# A nanobody against a viral peptidase M15C domain

The target is a peptidase M15C domain-containing protein from a prokaryotic dsDNA virus. Its site combines strands bearing aromatic and aliphatic side chains with neighbouring helices and loops, several of which carry charged residues.

Target sequence: MSYSPGTASRSNLEGGCNDIKQVVMRAFEISEVDFSVIETQRSPLQQRQNIDDGVSWTMDSDHLKEDDDRTGVLAVDLYPWVDGHTSHDPNDYSLLAKAMFHAGGDVGVQIKWGGFWTKERCDRPHFAKRRK

Starting nanobody (VHH): QVQLVESGGGVVQAGGSLRLSCAASGSGYLVLKMAWYRQAPGNVRRLVAAINITGFPFNYEDSVRGRFTISRDNAENTVSLQMNSLKPEDTAIYYCNVKVLNQETLKPKYSWGQGTQVTVSS

The predicted pose of the binder on its target:
């Protein structure tokens, strides 16, 4: 049985580059766990609002960096969806990562996963296209 | 609207400990990432530590590494900061920050607490 994105996930995916969109759509077809697309491109309005609030922060450049074809950003945040909410279980994130790497292979796109980042950098929802 | 209630601040002698707590409440939102920031007088607000949805701590500020421990309780939507071996330079207003998700639109946003004062006397 395959999954499909709902309206909100489809809307959130629109900020991603064509390659990452293709991988995510293929991942919906093959994933063992359902998931939601939460973030691709950060909006200019949200960036302006954060600056106006005077907060200090570190930017994830993959959510702001466009692919070479300028169709959208390299990164997407995906959250496994279990029993009507986002999952807290690391195993669900590993299942989603398995689907994303498999889908990347099917589509011909190399994928980076934040779950491989060690210790204090680990970011299991984060996936990005690896640029050549 | 997500509401954040911070507690546990106060005055403590150098070398002492405090535990900060922040509870997130509000219907229609899921809590994704939780974090503690601090702001000393005349300085910008800076990240102290964050904790992701699976309970993994990340991005500890170098000066607090090994002394502070961030943790979360998902049943209560509460993030805590255990602060040990406190130094006068840890004196600041500590702010709870959460990344939340609107359950219907799946749009994320950040929300801030009002802050709690921590004062470490020498």
């Amino acid at each position: 049985m395959s999954y499909s994105p709902g309206t909100a996930s489809r809307s959130n995916l629109e900020g991603g580059c064509n390659d990452i969109k293709q991988v995510v759509m293929r991942a919906f077809e093959i994933s063992e766990v359902d998931f939601s697309v939460i973030e691709t491109q950060r909006s200019p309005l949200q960036q302006r609002q954060n600056i106006d609030d005077g907060v200090s922060w570190t930017m994830d450049s993959d959510h702001l960096k466009e692919d070479d074809d300028r169709t959208g950003v390299l990164a997407v945040d995906l959250y496994p969806w279990v029993d009507g909410h986002t999952s807290h279980d690391p195993n669900d994130y590993s299942l989603l990562a398995k689907a994303m790497f498999h889908a990347g292979g099917d589509v011909g796109v190399q994928i980076k996963w934040g779950g491989f980042w060690t210790k204090e950098r680990c970011d299991r929802p984060h996936f990005a296209k690896r640029r050549k | 609207q997500v509401q954040l209630v911070e507690s546990g601040g106060g005055v403590v002698q150098a070398g002492g400990s405090l535990r900060l707590s922040c509870a997130a409440s509000g219907s229609g939102y899921l809590v994704l990432k939780m974090a503690w920031y601090r702001q000393a007088p005349g300085n910008v607000r800076r990240l102290v530590a964050a904790i992701n949805i699976t309970g993994f701590p990340f991005n500890y500020e170098d000066s607090v590494r090994g002394r502070f421990t961030i943790s979360r309780d998902n049943a209560e939507n509460t993030v805590s900061l255990q602060m040990n071996s406190l130094k006068p330079e840890d004196t600041a207003i500590y702010y709870c920050n959460v990344k939340v998700l609107n359950q219907e639109t799946l749009k994320p946003k950040y929300s801030w607490g009002q802050g709690t004062q921590v004062t470490v006397s020498s």

None of these binders has been made or assayed; all structures and binding effects are computed. Numbering is sequential along each chain and follows no antibody scheme. Residues belong to the binder unless marked as the target's. Each mutant is built from and compared with the parent, the best design up to that point.

## The CDR loops across the site

The first mutant swaps Asn52 to Gln, Phe56 to Val, Asn59 to Trp and Thr105 to Ile. Phe56 rests against target Lys119, while the others only graze the target. Predicted affinity after these swaps is greatly reduced. No reliable binding mode emerges, and the sparse original contacts do not explain so large a loss.

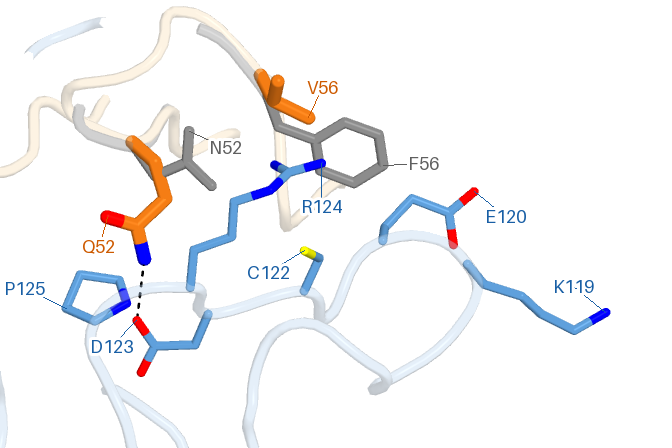
Asn52 to Gln and Phe56 to Val near target Lys119 and Cys122, with old side chains gray, new ones orange and target residues blue. Throughout, dashed lines are the polar contacts of just the one model drawn; some don't hold up in repeat predictions, and the text doesn't count them.

The next mutant combines Leu30 to Gly, Ile53 to Ser, Phe56 to Ser and Thr105 to Arg. Leu30 lies against target Trp81 and His85, and Ile53 nestles among target Tyr79, Ser87, His88 and Tyr93. This variant is predicted to be a worse binder than the parent. Its placement is uncertain, plausibly because so much nonpolar surface disappears at once.

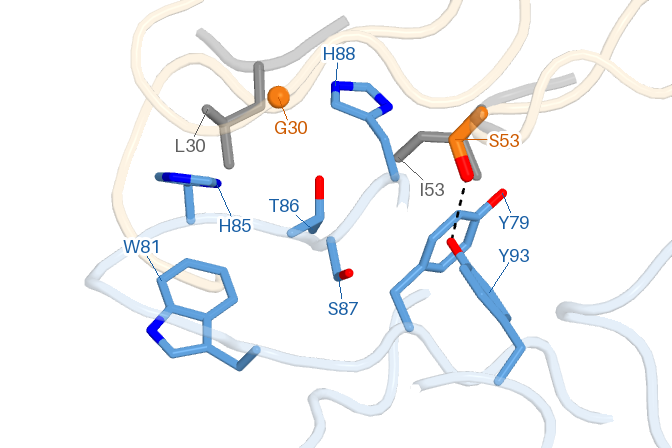
Ile53 to Ser and Leu30 to Gly beside target Tyr79, Trp81, His85 and Tyr93.

Leu30 to Ser comes with Gln103 to Glu. Leu30 in CDR1 covers target Trp81 and His85, and Gln103 in CDR3 brushes target Gly84. The modelled grip on the target tightens, and both swaps carry forward. Ser30 hydrogen-bonds to the side chain and backbone of target Thr86, while Glu103 leans on target Trp81 and hydrogen-bonds to target His85. Leu101 and Leu106 also gain packing. The swaps may cooperate, with Glu103 taking over the surface that Leu30 vacates.

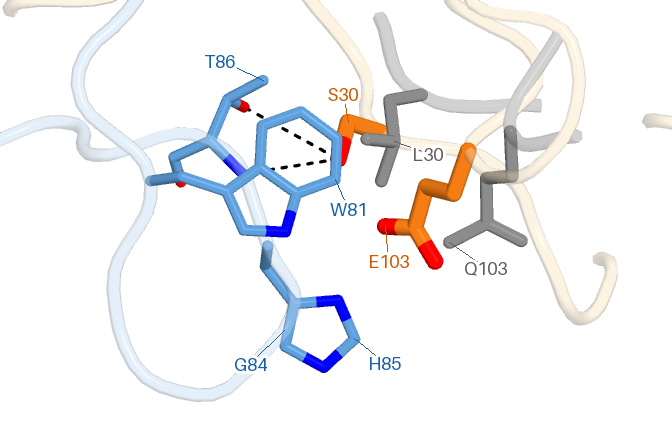
Leu30 to Ser and Gln103 to Glu with target Trp81, His85 and Thr86.

## Around target Tyr93 and Trp81

This mutant swaps Ser30 to Phe, Thr54 to Asp, Phe58 to Ile and Glu103 to Asp. Ser30, Thr54 and Glu103 hydrogen-bond to target Thr86, Arg124 and His85 respectively, and Phe58 meets target Glu120. The prediction is a large regression from the parent. Asp54 forms a salt bridge with target Arg124, but Phe30 loses the bonds to target Thr86 and the shorter Asp103 holds no stable contact. Those losses probably outweigh the gains.

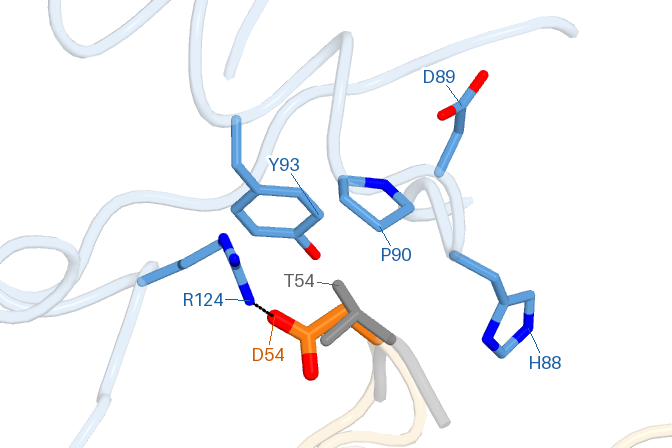
Thr54 to Asp near target Pro90, Tyr93 and Arg124.

Next come Leu32 to Thr, Thr54 to Phe, Glu104 to Pro and Leu106 to Ile. Leu32 touches target Tyr79 and Thr86, and Leu106 sits among target Ala8, Ser9, Ser36, Ile38 and Trp81. Together the swaps sharply lower predicted affinity. The complex is poorly defined; proline and a differently branched side chain may disturb the fit of CDR3, though no swap is isolated.

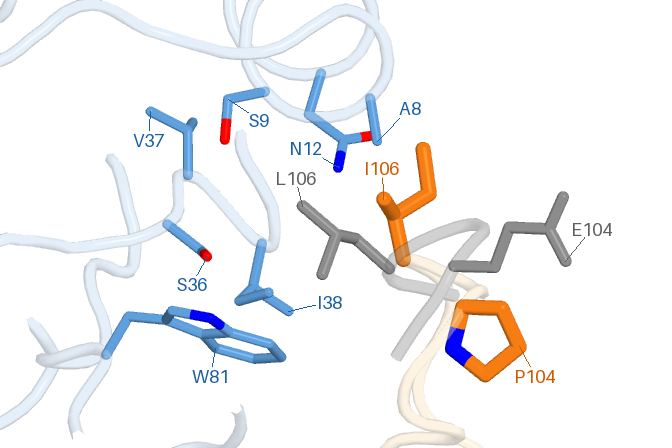
Leu106 to Ile and Glu104 to Pro near target Ala8, Ile38 and Trp81.

Thr54 to Phe now accompanies Asn59 to Lys, Glu103 to Trp and Thr105 to Tyr. Thr54 contacts target Pro90, Tyr93 and Arg124, and Glu103 contacts target Trp81 and His85. Computed affinity is reduced. Phe54 and Trp103 both pack against the target but drop their predecessors' hydrogen bonds, and Ile53 loses its backbone bond to target His88. The added bulk seems to unseat CDR2.

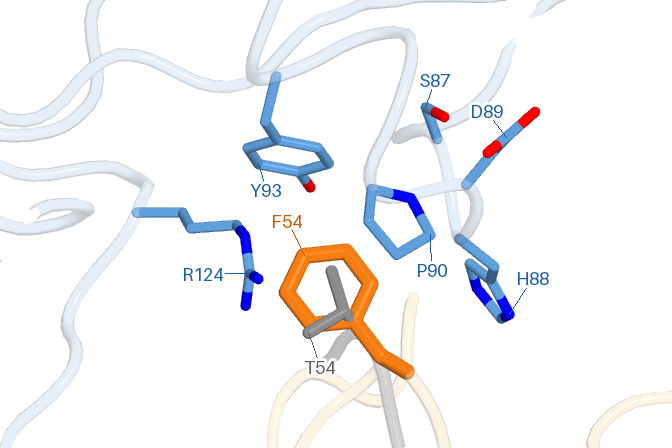
Thr54 to Phe with target His88, Pro90, Tyr93 and Arg124.

Another mutant swaps Ile53 to Pro, Leu101 to Pro and Glu103 to Gln. The Ile53 backbone bonds to target His88, Leu101 spans target Ile38 and Trp81, and Glu103 bonds to target His85. It is expected to be a far worse binder than the parent. No dependable arrangement is found. Proline lacks a backbone NH and restricts loop shape, so either proline could be disruptive.

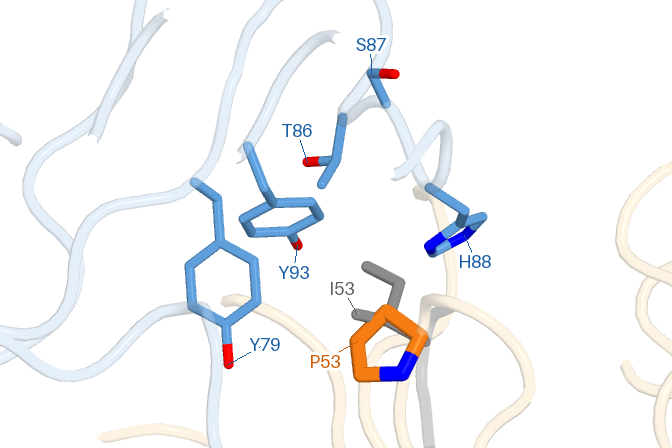
Ile53 to Pro among target Tyr79, His88 and Tyr93.

Ile53 to Thr, Thr54 to Val and Leu101 to Gly alter the CDR2 pair on target Tyr93 and the leucine on target Ile38 and Trp81. The predicted grip loosens greatly, leaving the binding geometry unresolved. Valine lacks the hydroxyl that likely bonds to target Arg124, and the other swaps remove hydrophobic bulk; each may contribute.

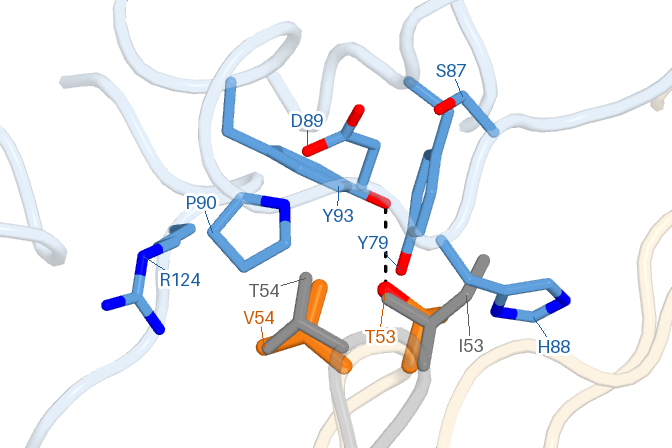
Thr54 to Val and Ile53 to Thr near target His88, Tyr93 and Arg124.

Ser30 to Tyr, Ile53 to Gln and Phe56 to Arg replace residues touching target Thr86, Tyr93 and Lys119 respectively. The computed result is a steep regression, with no trustworthy contacts to inspect. Possible causes are the loss of the serine's bonds, a polar amide among aromatic rings, and a positive charge beside the target's lysine.

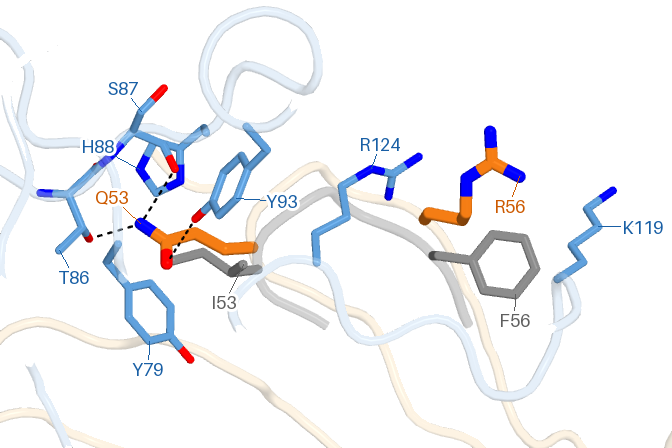
Ile53 to Gln and Phe56 to Arg near target Tyr79, Tyr93 and Lys119.

## The strand face at target Tyr79 and Ile38

This mutant swaps Leu32 to Phe, Lys107 to Asn and Tyr110 to Asn. Leu32 lies on target Tyr79 and Thr86, Lys107 hydrogen-bonds to target Asn12, and Tyr110 skims target Asn50 and Val55. The set lowers modelled affinity a great deal. The nanobody finds no clear seat, perhaps in part because a rigid ring fits poorly at position 32.

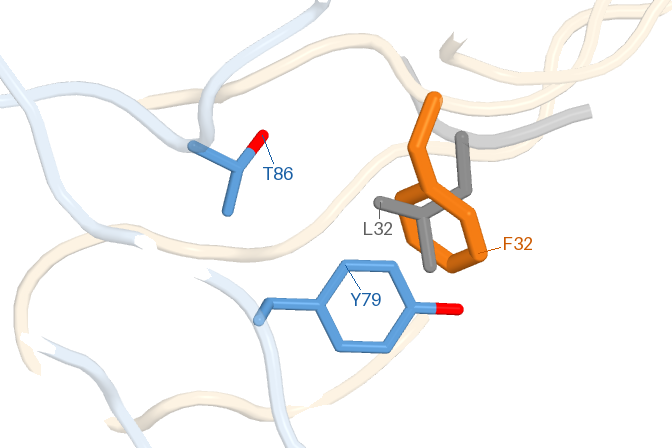
Leu32 to Phe beside target Tyr79 and Thr86.

Asn59 to Asp is paired with Leu101 to Glu. Asn59 only brushes target Gly54 and Glu120, whereas Leu101 presses on target Ile38 and Trp81. Expected affinity is much reduced, and no convincing complex forms. Burying a carboxylate against nonpolar side chains is the likely cost, although Asp59 might also repel target Glu120.

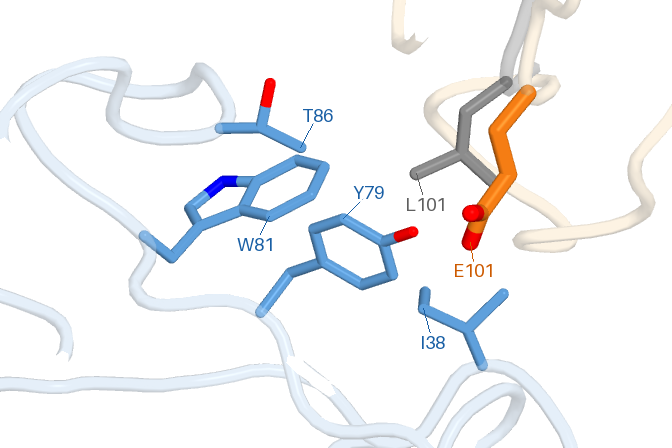
Leu101 to Glu, laid onto the parent's pose, near target Ile38 and Trp81.

Next are Leu32 to Val, Glu104 to Arg and Thr105 to Asn. Leu32 reaches target Tyr79 and Thr86, while the other two graze the helix around target Ala8. The variant is modelled as a worse binder than the parent. Val32 keeps only target Tyr79, probably because it is shorter. CDR3 also loses contacts with target Ser9, Asn12 and Trp81, so the cost may be shared.

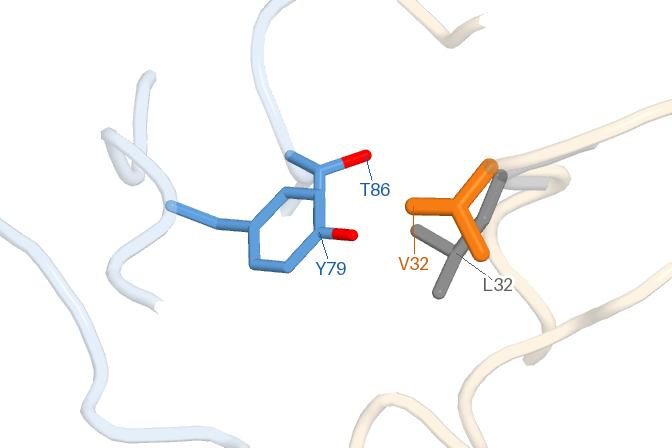
Leu32 to Val beside target Tyr79 and Thr86.

Leu32 to Ala, Phe56 to Ile, Asn59 to His and Leu101 to Pro arrive together. The two leucines cover target Ile38, Tyr79, Trp81 and Thr86, and Phe56 meets target Lys119. The computed grip loosens severely. No settled orientation appears, and stripping both leucines from the strand face is a plausible cause.

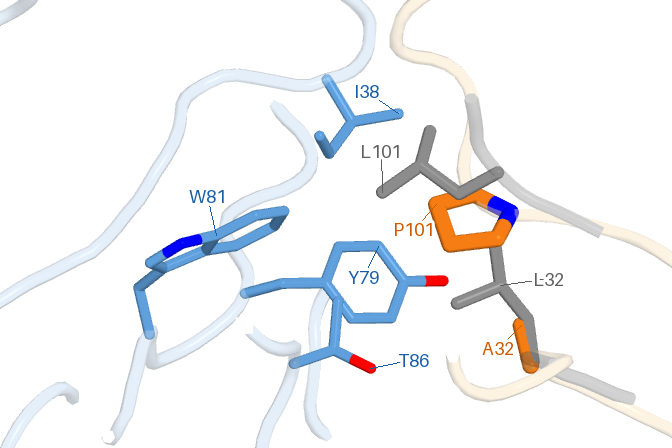
Leu101 to Pro and Leu32 to Ala, laid onto the parent's pose, near target Ile38, Tyr79 and Trp81.

## CDR1, CDR2 and the target's Lys119 loop

This mutant swaps Lys33 to Arg, Phe56 to Gln and Pro57 to Gly. Lys33 just reaches target Val55, Phe56 rests on target Lys119, and Pro57 has no lasting contact. The prediction is an improvement on the parent, and all three swaps carry forward. Arg33 packs against target Val55, and Gln56 hydrogen-bonds to the backbone of target Lys119. Gly57 stays clear of the target but may help the loop adjust; the contributions cannot be separated.

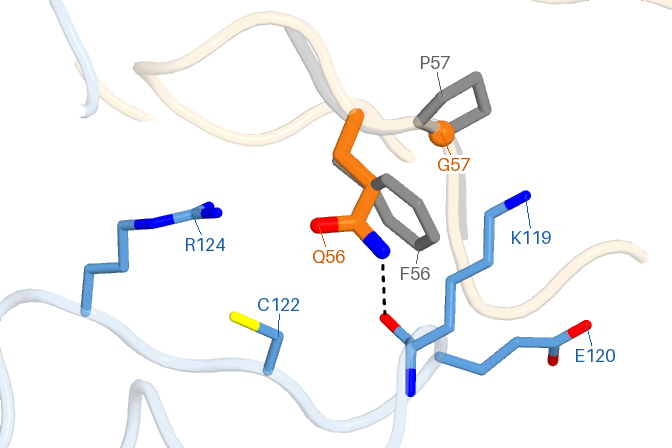
Phe56 to Gln and Pro57 to Gly near target Lys119, Glu120 and Arg124.

Leu32 to Ala, Thr54 to Asp and Phe58 to Ile follow, changing residues that touch target Tyr79, Arg124 and Glu120 respectively. The combination lowers predicted affinity. Asp54 again forms a salt bridge with target Arg124, but Ala32 no longer reaches target Thr86, Ser30 loses part of its hold there, and Ile58 leaves target Glu120. The new charge pair apparently cannot repay the lost packing.

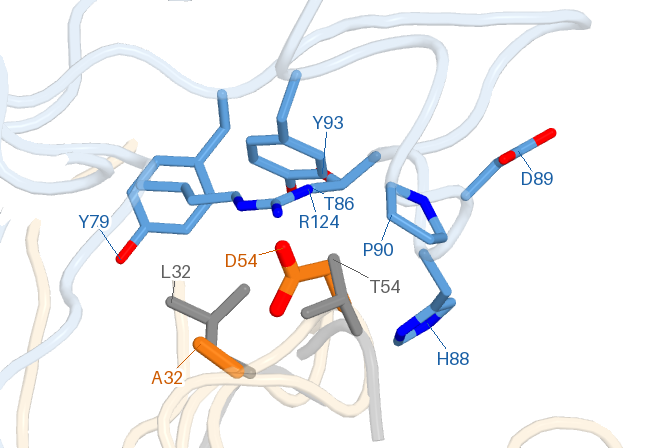
Thr54 to Asp and Leu32 to Ala with target Tyr79, Thr86 and Arg124.

## The strand face and its neighbouring helices

The next mutant swaps Leu32 to Tyr, Glu103 to Asn, Leu106 to Val and Lys107 to Asn. Leu32 contacts target Tyr79, and the CDR3 residues engage a patch including target Asn12, Ile38, Trp81 and His85. Modelled affinity is heavily reduced, and the binding mode is doubtful. The shorter CDR3 side chains may fall short of their partners, while Tyr32 may crowd the strands.

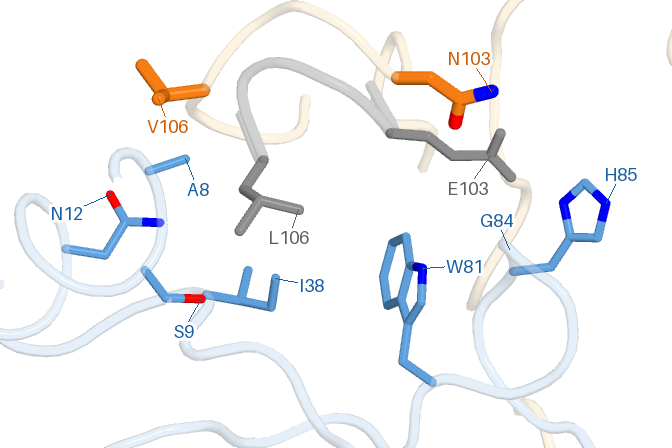
Leu106 to Val and Glu103 to Asn, laid onto the parent's pose, near target Ile38, Trp81 and His85.

Tyr29 to Ser, Glu104 to Arg, Pro108 to Leu and Tyr110 to Lys come as a set. The first two positions make little or no contact; Pro108 touches target Ile38, and Tyr110 in this parent lies on target Val55. The variant is predicted to be a better binder, and all four swaps carry forward. Lys110 hydrogen-bonds to target Asn50 and forms a salt bridge with target Asp53, while Leu108 stays on target Ile38. The lysine's polar contacts are a likely source of the gain, though it is not tested alone.

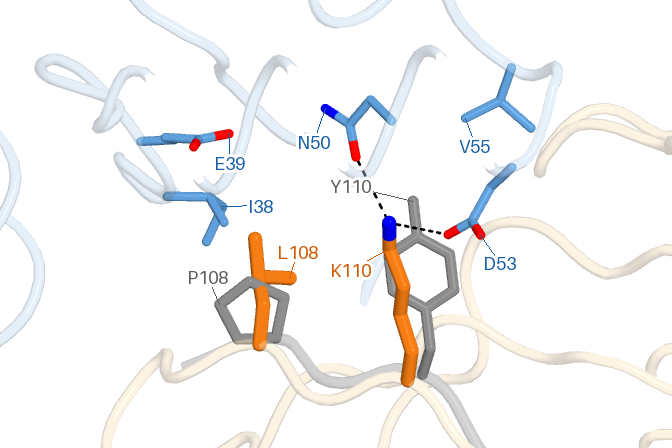
Tyr110 to Lys and Pro108 to Leu with target Ile38, Asn50 and Asp53.

Val31 to Tyr is paired with Leu32 to Met. Val31 grazes target His88, and Leu32 lies on target Tyr79 and Thr86. The predicted grip neither tightens nor loosens appreciably, so the parent stays. Both new residues keep the old contacts, suggesting that flexible, similarly sized methionine can stand in for leucine.

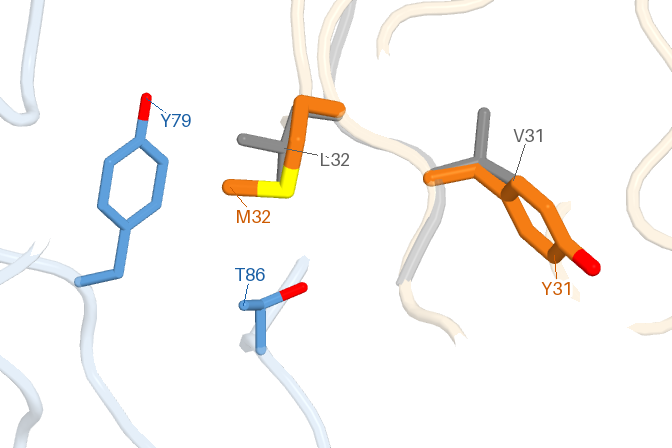
Leu32 to Met and Val31 to Tyr near target Tyr79 and Thr86.

## The whole interface

The best design carries Ser29, Ser30, Arg33, Gln56, Gly57, Glu103, Arg104, Leu108 and Lys110. It is predicted to bind far better than the starting nanobody, with a confidently modelled interface.

Final sequence: QVQLVESGGGVVQAGGSLRLSCAASGSGSSVLRMAWYRQAPGNVRRLVAAINITGQGFNYEDSVRGRFTISRDNAENTVSLQMNSLKPEDTAIYYCNVKVLNERTLKLKKSWGQGTQVTVSS

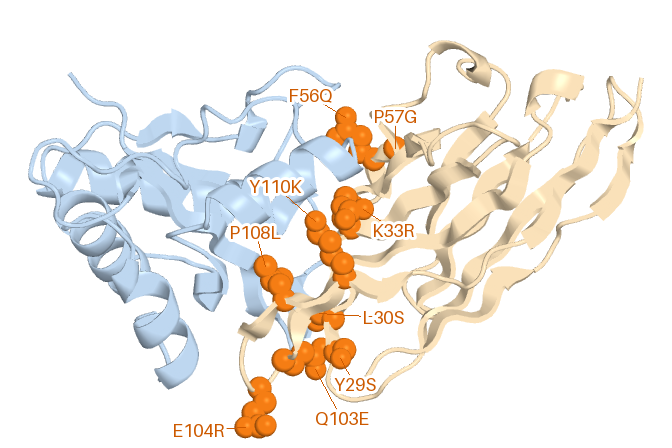
The final complex, with the target pale blue, the binder pale orange and side chains that differ from the start as orange spheres.

The predictions favor an aliphatic core: Leu or Met at 32 on target Tyr79 and Thr86, Ile53 among target Tyr79, His88 and Tyr93, and leucines at 101, 106 and 108 around target Ile38.

Around that core they favor polar side chains with specific partners. Ser30 pairs with target Thr86, Glu103 with target His85, and Lys110 with target Asn50 and Asp53. Thr54 bonds to target Arg124, as does Gln56 in the final model. Arg33 covers target Val55, Phe58 and framework Arg65 hold target Glu120, and framework Tyr37 and Asn74 meet target Asp53 and His88.

The predictions disfavor small or aromatic residues at 32, polar residues or proline at 53, proline, glycine or an acid at 101, and beta-branched residues at 106. They also disfavor giving up the hydrogen bonds at 30, 54 and 103 for aromatic bulk. Because every mutant combines swaps, these preferences are inferences, firmest where they recur, as at positions 32, 53 and 101.